# Mutating a nanobody against a Bacillus carrier domain-containing protein

A glutamate sits in a loop of the target, a carrier domain-containing protein from Bacillus, with the CDR2 backbone of our starting nanobody gathered around it. All structures and outcomes here are computed predictions, untested by experiment.

Target sequence: MSTLKTVKENLIQSVIASVLAVISEKGLKPVEELKIDGSPVEYAGDVGMFISALIELHDIFELNFEIDLNEVGTKFLTIESLVEYFMIRIVDEKI

Starting nanobody: DVQLVESGGGLVQAGGSLGLSCAASGTIGFGSRMGWYRQAPGKQREMVATSGYYGKTKYADSAKGRFTISRDNAKNTVYLQMNSLKPEDTAVYYCNYLTYTGAYGRVQYWGQGTQVTVSS

A model of the two together, with the target as the first chain:
């Protein structure tokens, strides 16, 4: 039987895996080349591809897309910040 | 690794109903999507219905209003209730599990398929 800590760890790992997979596909970079402190816009190739990735990630986690597109370049400077954003959204809206 | 076991196929008269189920092994991811695709002879495999982990559904136009997908995360099982069946629904129905892993990125698993035959 899973503990609460184990459930939270599994959620974090699912979010990390989904973020890396979607960014990897948009930027045509292997998942293993993506660093947690690296730029998701740079990894996706450009801001348009990154916005496409954000839309897909919101769909994956069944969240309404509510990000101000004027803030995209300053809101998500690292993969880590993107993961934290989805963790907060999922905990707030699905738990 | 995920294994999928489909059940519930068979022969049914036009206008009838049939339920499919698909049980998945292992831990199901929070970003996963499970559902049903079908393939008739000589045709491409097509999406029928899918459900996300939190219950958001997607249906092909041909399925809307007649088919209902549901998912029981505690049992790692997805169900497809098919009503008002038509001969055009005759196909092999495949369970699909889409998930995301750190090692392999986006991964899909497929069941072996179950035959649905709708007689006129």
């Amino acid at each position: 039987m899973s503990t609460l800590k184990t459930v939270k760890e599994n959620l974090i790992q699912s979010v990390i895996a989904s973020v890396l997979a979607v960014i990897s596909e948009k930027g045509l970079k292997p998942v293993e080349e993506l660093k947690i402190d690296g730029s998701p816009v740079e990894y996706a190739g450009d801001v348009g591809m990154f916005i496409s990735a954000l839309i897909e990630l919101h769909d994956i986690f069944e969240l309404n897309f509510e990000i101000d597109l004027n803030e995209v370049g300053t809101k998500f400077l690292t993969i880590e910040s993107l993961v934290e954003y989805f963790m907060i959204r999922i905990v707030d809206e699905k738990i | 690794d995920v294994q999928l076991v489909e059940s519930g196929g068979g022969l049914v008269q036009a206008g009838g109903s049939l339920g499919l189920s698909c049980a998945a092994s292992g831990t199901i991811g929070f970003g996963s999507r499970m559902g049903w695709y079908r393939q008739a002879p000589g045709k491409q495999r097509e999406m029928v219905a899918t459900s996300g982990y939190y219950g958001k559904t997607k249906y092909a136009d041909s399925a809307k209003g007649r088919f209902t997908i549901s998912r029981d995360n505690a049992k790692n099982t997805v169900y497809l209730q098919m009503n008002s069946l038509k001969p055009e629904d005759t196909a092999v129905y495949y369970c699909n599990y889409l998930t995301y892993t750190g090692a392999y990125g986006r991964v899909q698993y497929w069941g072996q398929g179950t035959q649905v035959t709708v007689s006129s």

Numbering runs sequentially along each chain, without an antibody scheme. The glutamate is the target's Glu62, and the nanobody's CDR1 and CDR3 rest on neighboring helices. Every mutation is in the nanobody, and each trial is compared with the reference, the best design so far.

## Trial 1: Leucine in place of Tyr54, arginine in place of Lys56

In CDR2, Tyr54 lies against the target's Glu62 and Lys94, and Lys56 against Glu62. Relative to the reference, these mutations weaken the predicted association. Leu54 keeps the old contacts, and Arg56 adds hydrogen bonds to the target's Asn64 and Glu62 backbone. However, its positive charge approaches Lys94, and the binder's Phe30 slides from Asn10 and Ser14 toward Phe61 and Ile90, which may offset the gain.

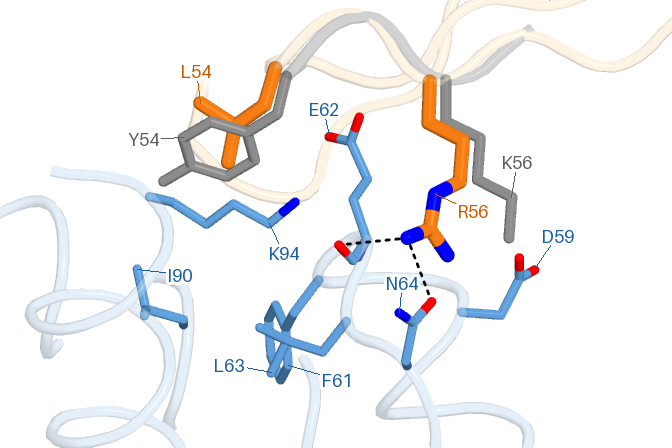
Leu54 and Arg56 near the target's Glu62, Asn64 and Lys94, with old side chains gray, new ones orange and target residues blue. Here and below, any dashes link polar atoms that lie close in one sampled model; only those that persist from model to model count as bonds in the text.

## Trial 2: Tyrosine in place of Phe30, lysine in place of Gly31

In CDR1, Phe30 covers the target's Asn10, Leu11 and Ser14, while Gly31 grazes Ser14, Ile60 and Phe61. With this pair engineered in, the target is expected to find the nanobody a much looser partner. No reliable pose emerges. A hydroxyl and a charge may be poorly accommodated on this partly hydrophobic surface.

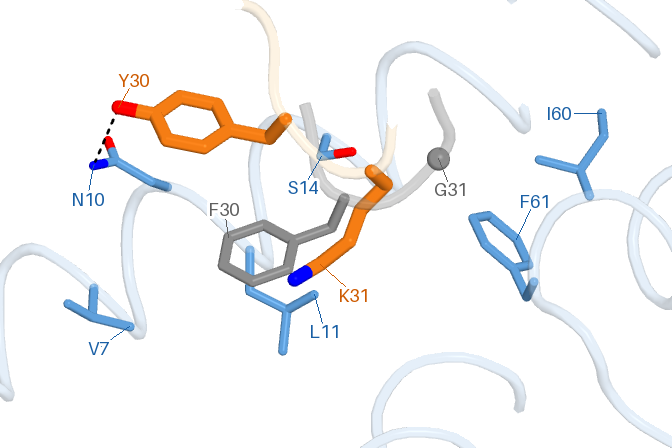
Tyr30 and Lys31 with the target's Leu11, Ser14 and Phe61.

## Trial 3: Phenylalanine in place of Tyr54, isoleucine in place of Tyr100, tryptophan in place of Arg106

Tyr54 contacts the target's Glu62 and Lys94. In CDR3, Tyr100 rests on Ala17, Ser18, Ala21 and Ile60, and Arg106 forms a salt bridge with Glu25. The combination seems highly unfavorable to predicted binding. The nanobody shifts: Phe54 meets the target's Ile88 and Arg89, Ile100 meets Met87, Ile88 and Val91, and Trp106 meets Lys8 and Ile95. Losing the CDR3 ring and charge plausibly unseats it.

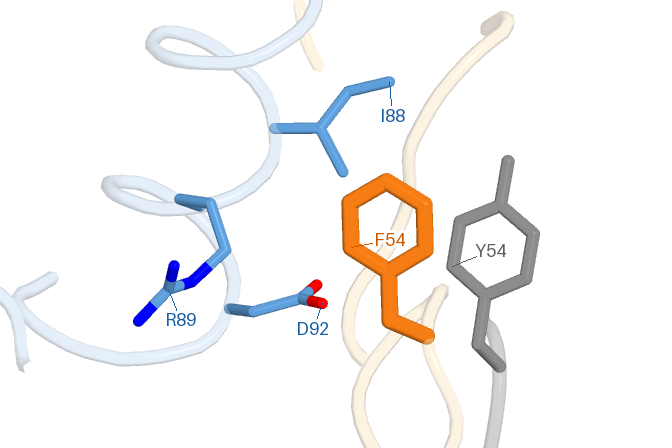
Phe54 by the target's Ile88, Arg89 and Asp92, with the old binder laid onto the new pose.

## Trial 4: Serine in place of Tyr54, histidine in place of Gly55

Both original residues hydrogen-bond to the target's Glu62 through their backbones, and Tyr54 also reaches Lys94. The mutations weaken the modelled association. The backbone bonds survive, but Ser54 falls short of Lys94, and the binder's Phe30 again loses packing against Asn10 and Ser14. Serine probably covers too little surface.

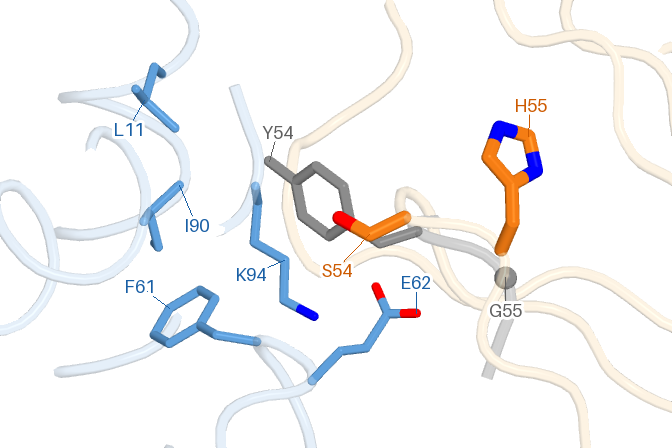
Ser54 and His55 with the target's Glu62 and Lys94.

## Trial 5: Serine in place of Phe30, methionine in place of Gly31, leucine in place of Tyr100

Phe30 and Tyr100 lie along the target helix spanning Asn10 to Ala21, with Gly31 just touching Ser14. Given these mutations, the target is predicted to find a far looser partner. The complex has no dependable arrangement, perhaps because both aromatic supports disappear together.

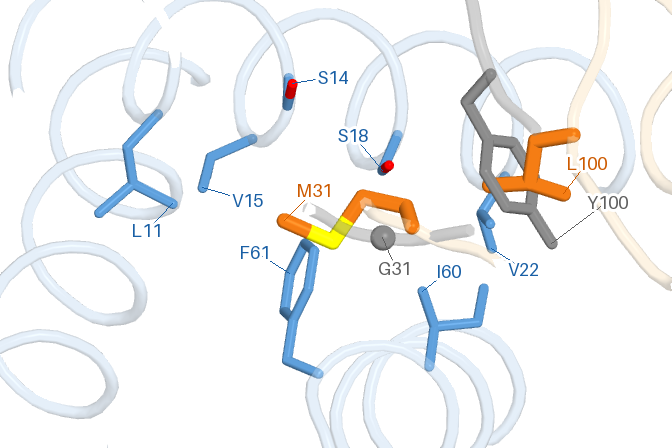
Leu100 and Met31 with the target's Ser14, Ser18, Ile60 and Phe61.

## Trial 6: Threonine in place of Gly105, serine in place of Arg106

Gly105 brushes the target's Ala21 and Val31, and Arg106 pairs with Glu25. These mutations appear strongly unfavorable to computed binding. The nanobody cannot be placed with confidence. Serine cannot supply the salt bridge, and branched threonine may also restrict a loop that glycine leaves flexible.

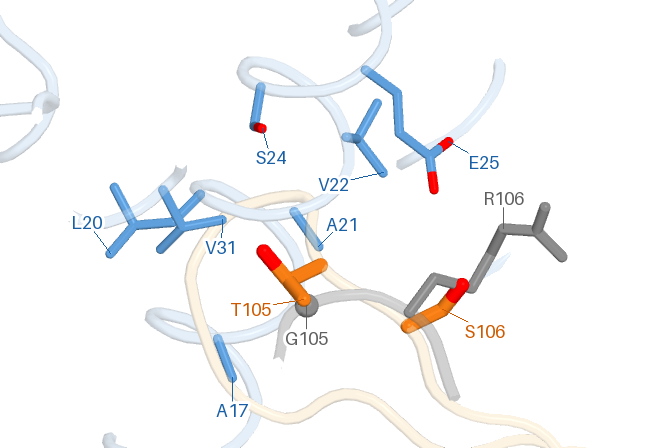
Ser106 and Thr105 near the target's Ala21, Glu25 and Val31, with the variant laid onto the earlier pose.

## Trial 7: Glutamine in place of Tyr100, tyrosine in place of Arg106

Tyr100 covers the surface around the target's Ala21 and Ile60, while Arg106 engages Glu25. Relative to the reference, the predicted association is greatly weakened. Again the pose is uncertain. A polar amide probably suits that surface poorly, and tyrosine offers glutamate no opposite charge.

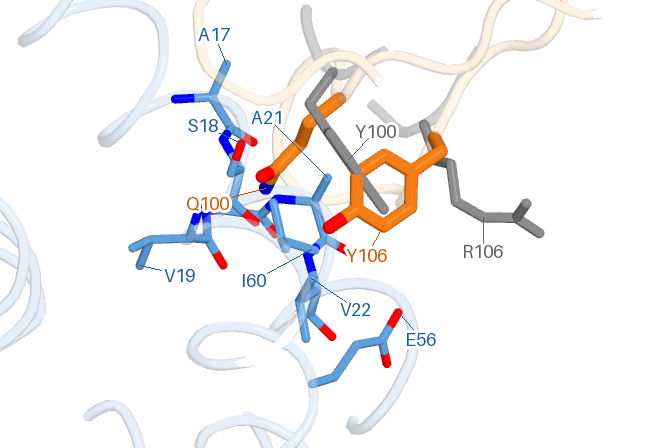
Gln100 and Tyr106 near the target's Ala21, Glu56 and Ile60, with the variant laid onto the earlier pose.

## Trial 8: Methionine in place of Tyr54, glutamine in place of Gly102

Tyr54 leans on the target's Glu62 and Lys94, and Gly102 in CDR3 skims Ala17 and Val31. The target is expected to find this variant an essentially unchanged partner. Met54 preserves the tyrosine's contacts, while Gln102 hydrogen-bonds to Gln13 and touches Ile16 and Ala17. The binder's Phe30 loses packing against Asn10 and Ser14, so gains and losses may cancel.

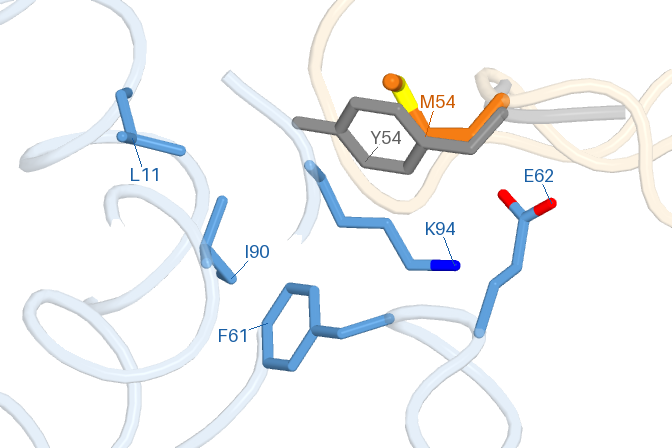
Met54 with the target's Glu62 and Lys94.

## Trial 9: Phenylalanine in place of Gly29 and Tyr54, arginine in place of Lys56

Gly29 in CDR1 only grazes the target's Ser14. Tyr54 and Lys56 contact Glu62, and Tyr54 also touches Lys94. Together the mutations seem favorable to predicted binding, and this variant becomes the reference.

Phe29 covers Ser14 and Ala17, while Phe54 extends its contacts to the hydrophobic Phe61 and Ile90. Arg56 makes the same hydrogen bonds as in trial 1, still near Lys94. Broader nonpolar contact is a likely explanation, although no single mutation can be credited.

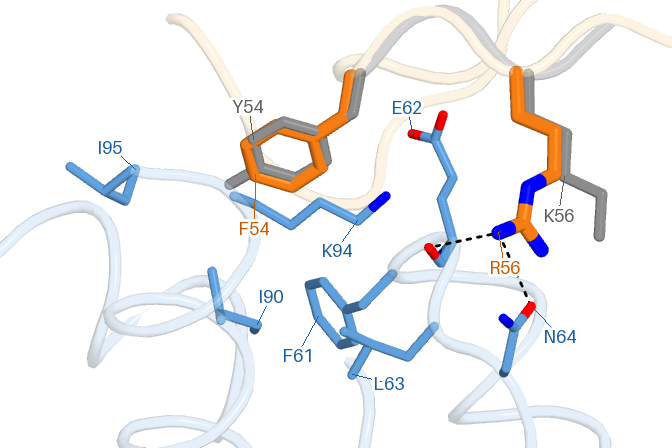
Phe54 and Arg56 with the target's Phe61, Glu62, Asn64 and Ile90.

## Trial 10: Alanine in place of Phe29, lysine in place of Tyr53 and Arg56

Phe29 rests on the target's Ser14 and Ala17, Tyr53 bonds to Glu62 through its backbone, and Arg56 bonds to Glu62 and Asn64. Relative to the new reference, the computed association weakens sharply. Lys53 retains its backbone bond, but Ala29 scarcely reaches Ser14 and Lys56 lacks arginine's extra bonds. The binder's Phe30 and Phe54 also lose packing, suggesting that both loops sit less snugly.

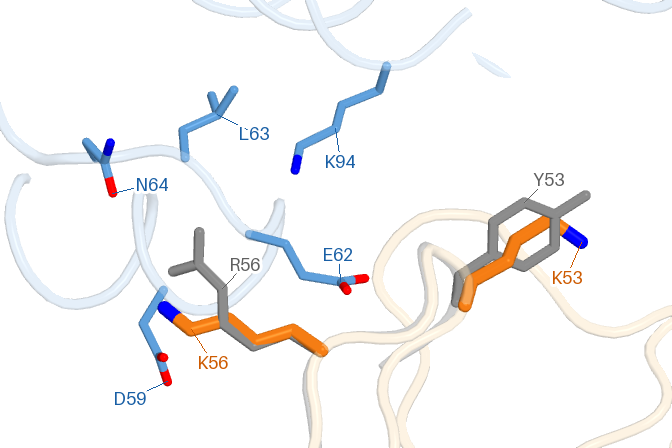
Lys56 and Lys53 with the target's Glu62 and Asn64.

## Trial 11: Leucine in place of Phe29, tryptophan in place of Phe30, serine in place of Gly52

The two phenylalanines cover the target helix around Ser14, and Gly52 in CDR2 lightly touches Glu62. With these mutations, the target is predicted to find a much looser partner. No trustworthy pose results. Leucine and tryptophan are both hydrophobic, so shape may matter here, though Ser52 could also be responsible.

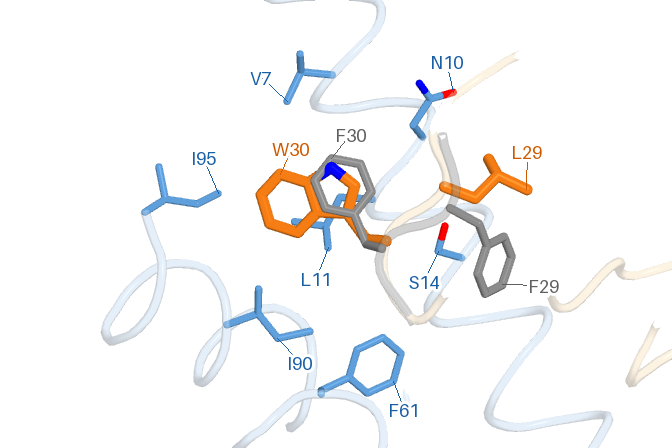
Trp30 and Leu29 with the target's Asn10, Leu11 and Ser14.

## Trial 12: Tryptophan in place of Phe54, serine in place of Gly55, arginine in place of Lys58

Phe54 contacts the target's Phe61, Glu62, Ile90 and Lys94, and Gly55 bonds to Glu62. Lys58 pairs with Asp59 in the starting complex. The set seems inconsequential for predicted binding, and the reference stands. Each replacement fills the same role, which may explain the tolerance. The binder's Arg56 also moves away from Lys94 and pairs with Asp59, without evident benefit.

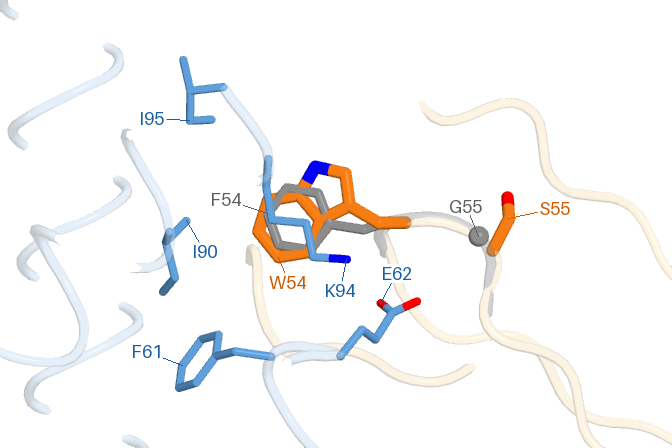
Trp54 and Ser55 with the target's Phe61, Glu62, Ile90 and Lys94.

## Trial 13: Histidine in place of Phe30, leucine in place of Gly31, tyrosine in place of Phe54

Phe30 covers the target's Asn10, Leu11 and Ser14, Gly31 skims Phe61, and Phe54 reaches Phe61 and Ile90. These mutations weaken the modelled association. The pose shifts as Leu31 settles against Leu11, Ser14, Val15 and Phe61. His30 keeps its backbone bond but covers only Leu11, Tyr54 loses Phe61, and the binder's Phe29 leaves Ser14 and Ala17. Bulk at position 31 may displace its neighbors.

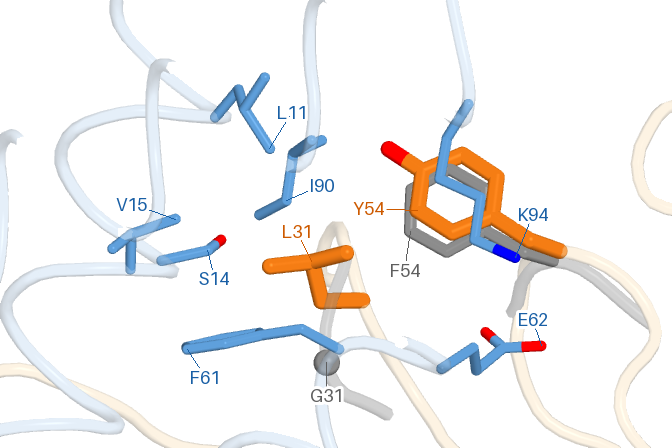
Tyr54 and Leu31 with the target's Leu11, Val15, Phe61 and Ile90.

## Trial 14: Tyrosine in place of Gly52, histidine in place of Tyr53, leucine in place of Thr101

Gly52 grazes the target's Glu62, Tyr53 bonds to it, and Thr101 in CDR3 brushes Ala17. The target is expected to find this variant a looser partner. Tyr52 hydrogen-bonds to Asp59 and touches Ile60 and Glu62, His53 keeps the backbone bond, and Leu101 makes no lasting contact. The new ring may crowd CDR2: Phe54 loses the target's Phe61, and Arg56 trades its bonds to Asn64 and the Glu62 backbone for a salt bridge with Asp59.

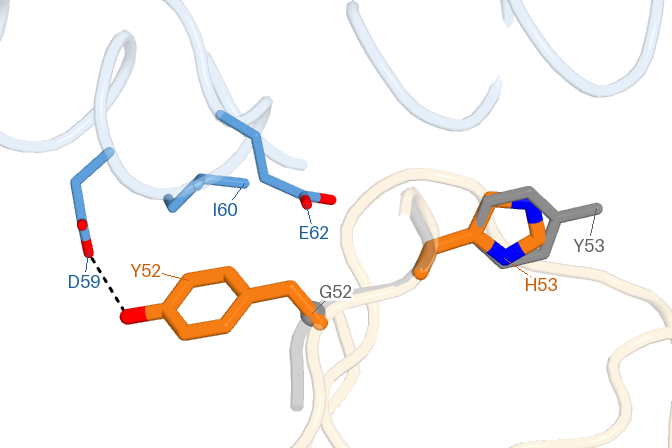
Tyr52 and His53 with the target's Asp59, Ile60 and Glu62.

## Trial 15: Phenylalanine in place of Tyr53, valine in place of Gly102

Tyr53 engages the target's Glu62 through its backbone, and Gly102 skims Ala17 and Val31. The pair appears favorable to computed binding and is carried into the reference. Phe53 preserves the backbone bond, while Val102 rests against Ala17. This small hydrophobic contact is the visible gain, though the two mutations are not tested separately.

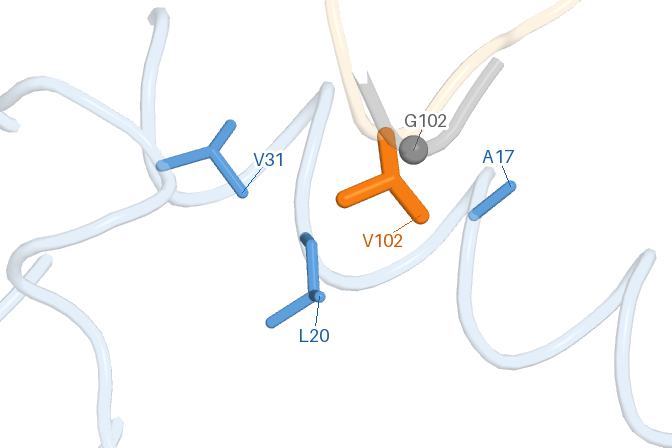
Val102 with the target's Ala17, Leu20 and Val31.

## Trial 16: Tyrosine in place of Gly31, lysine in place of Arg106

Gly31 lightly touches the target's Ser14, Ile60 and Phe61, and Arg106 now pairs with both Glu25 and Glu56. Relative to the reference, the predicted association is much weaker. Tyr31 contacts Leu11, Ser14, Phe61 and Ile90, but the binder's Phe29 loses its packing and Phe30 its backbone bond to Ser14. Lys106 merely brushes Ala21. Crowding in CDR1 and the lost salt bridges probably both contribute.

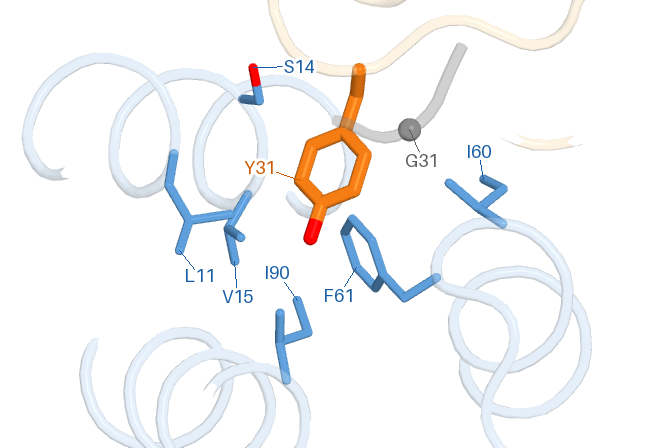
Tyr31 with the target's Leu11, Ser14, Phe61 and Ile90.

## Trial 17: Tyrosine in place of Phe29, histidine in place of Phe54

Phe29 covers the target's Ser14 and Ala17, while Phe54 spans Phe61, Glu62, Ile90 and Lys94. With this pair, the target is predicted to find a far looser partner. Tyr29 loses Ala17, His54 loses Phe61 and Ile90, and the binder's Phe30 slips from Ser14 toward Val7. Histidine's smaller, more polar ring seems ill suited to the hydrophobic patch.

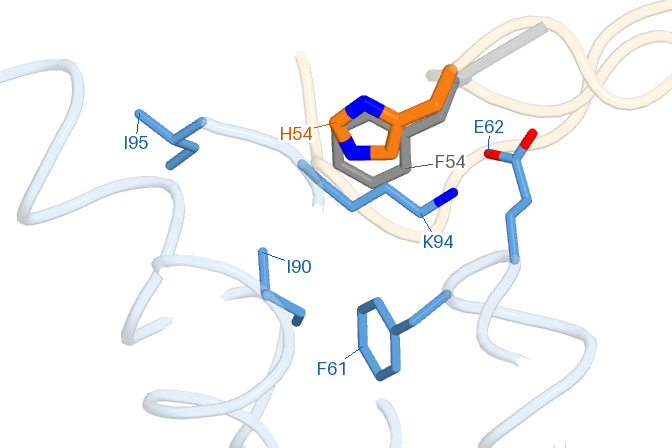
His54 with the target's Phe61, Glu62, Ile90 and Lys94.

## Trial 18: Glutamine in place of Ile28, tyrosine in place of Phe29

In CDR1, Ile28 grazes the target's Asn10 and Ser14, and Phe29 covers Ser14 and Ala17. These mutations seem inconsequential for modelled binding, so the reference stays. Gln28 makes no persistent contact, Tyr29 again covers only Ser14, and the binder's Arg106 adds packing against Glu25. This tolerance of Tyr29 suggests that His54 causes most of the loss in trial 17.

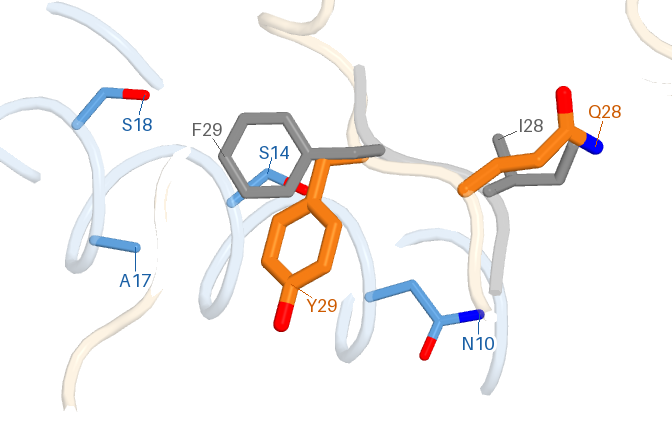
Tyr29 and Gln28 with the target's Asn10, Ser14 and Ala17.

## What this target wants from a binder

The best design comes from trial 15 and carries Phe29, Phe53, Phe54, Arg56 and Val102. Its interface is modelled with confidence, and its predicted binding is far better than that of the starting nanobody.

Final sequence: DVQLVESGGGLVQAGGSLGLSCAASGTIFFGSRMGWYRQAPGKQREMVATSGFFGRTKYADSAKGRFTISRDNAKNTVYLQMNSLKPEDTAVYYCNYLTYTVAYGRVQYWGQGTQVTVSS

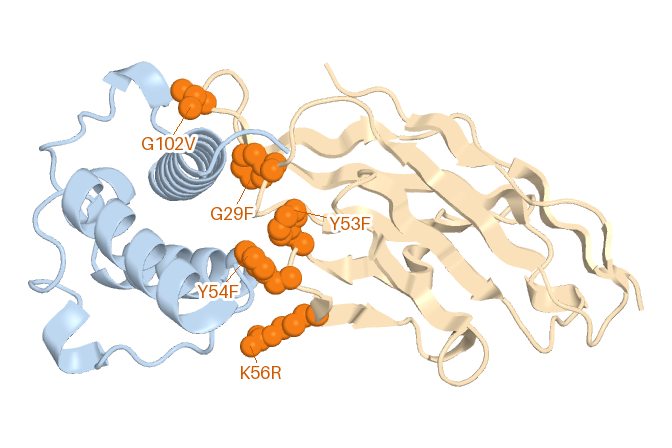
The final complex, with the target pale blue, the binder pale orange and side chains that differ from the start shown as orange spheres.

Since the mutations always come in groups, preferences at individual positions are inferences. In CDR1, the predictions favor phenylalanine at 30 against the target's Asn10, Leu11 and Ser14, with an aromatic neighbor at 29. In CDR2, they favor an intact backbone at 53 to 56 around Glu62, a large hydrophobic ring at 54 reaching Phe61 and Ile90, and arginine at 56 bonding to Asn64. In CDR3, they favor tyrosine at 100 over Ser18, Ala21 and Ile60, a compact hydrophobic residue at 102 beside Ala17, and arginine at 106 pairing with Glu25 and Glu56.

The predictions disfavor small or polar replacements such as serine and histidine at 54. Every variant that replaces the binder's Phe30, Tyr100 or Arg106 is computed to bind less well, even one that keeps the positive charge at 106. The same holds for every variant that enlarges Gly31 or Gly52, where new contacts appear to come at the expense of established ones.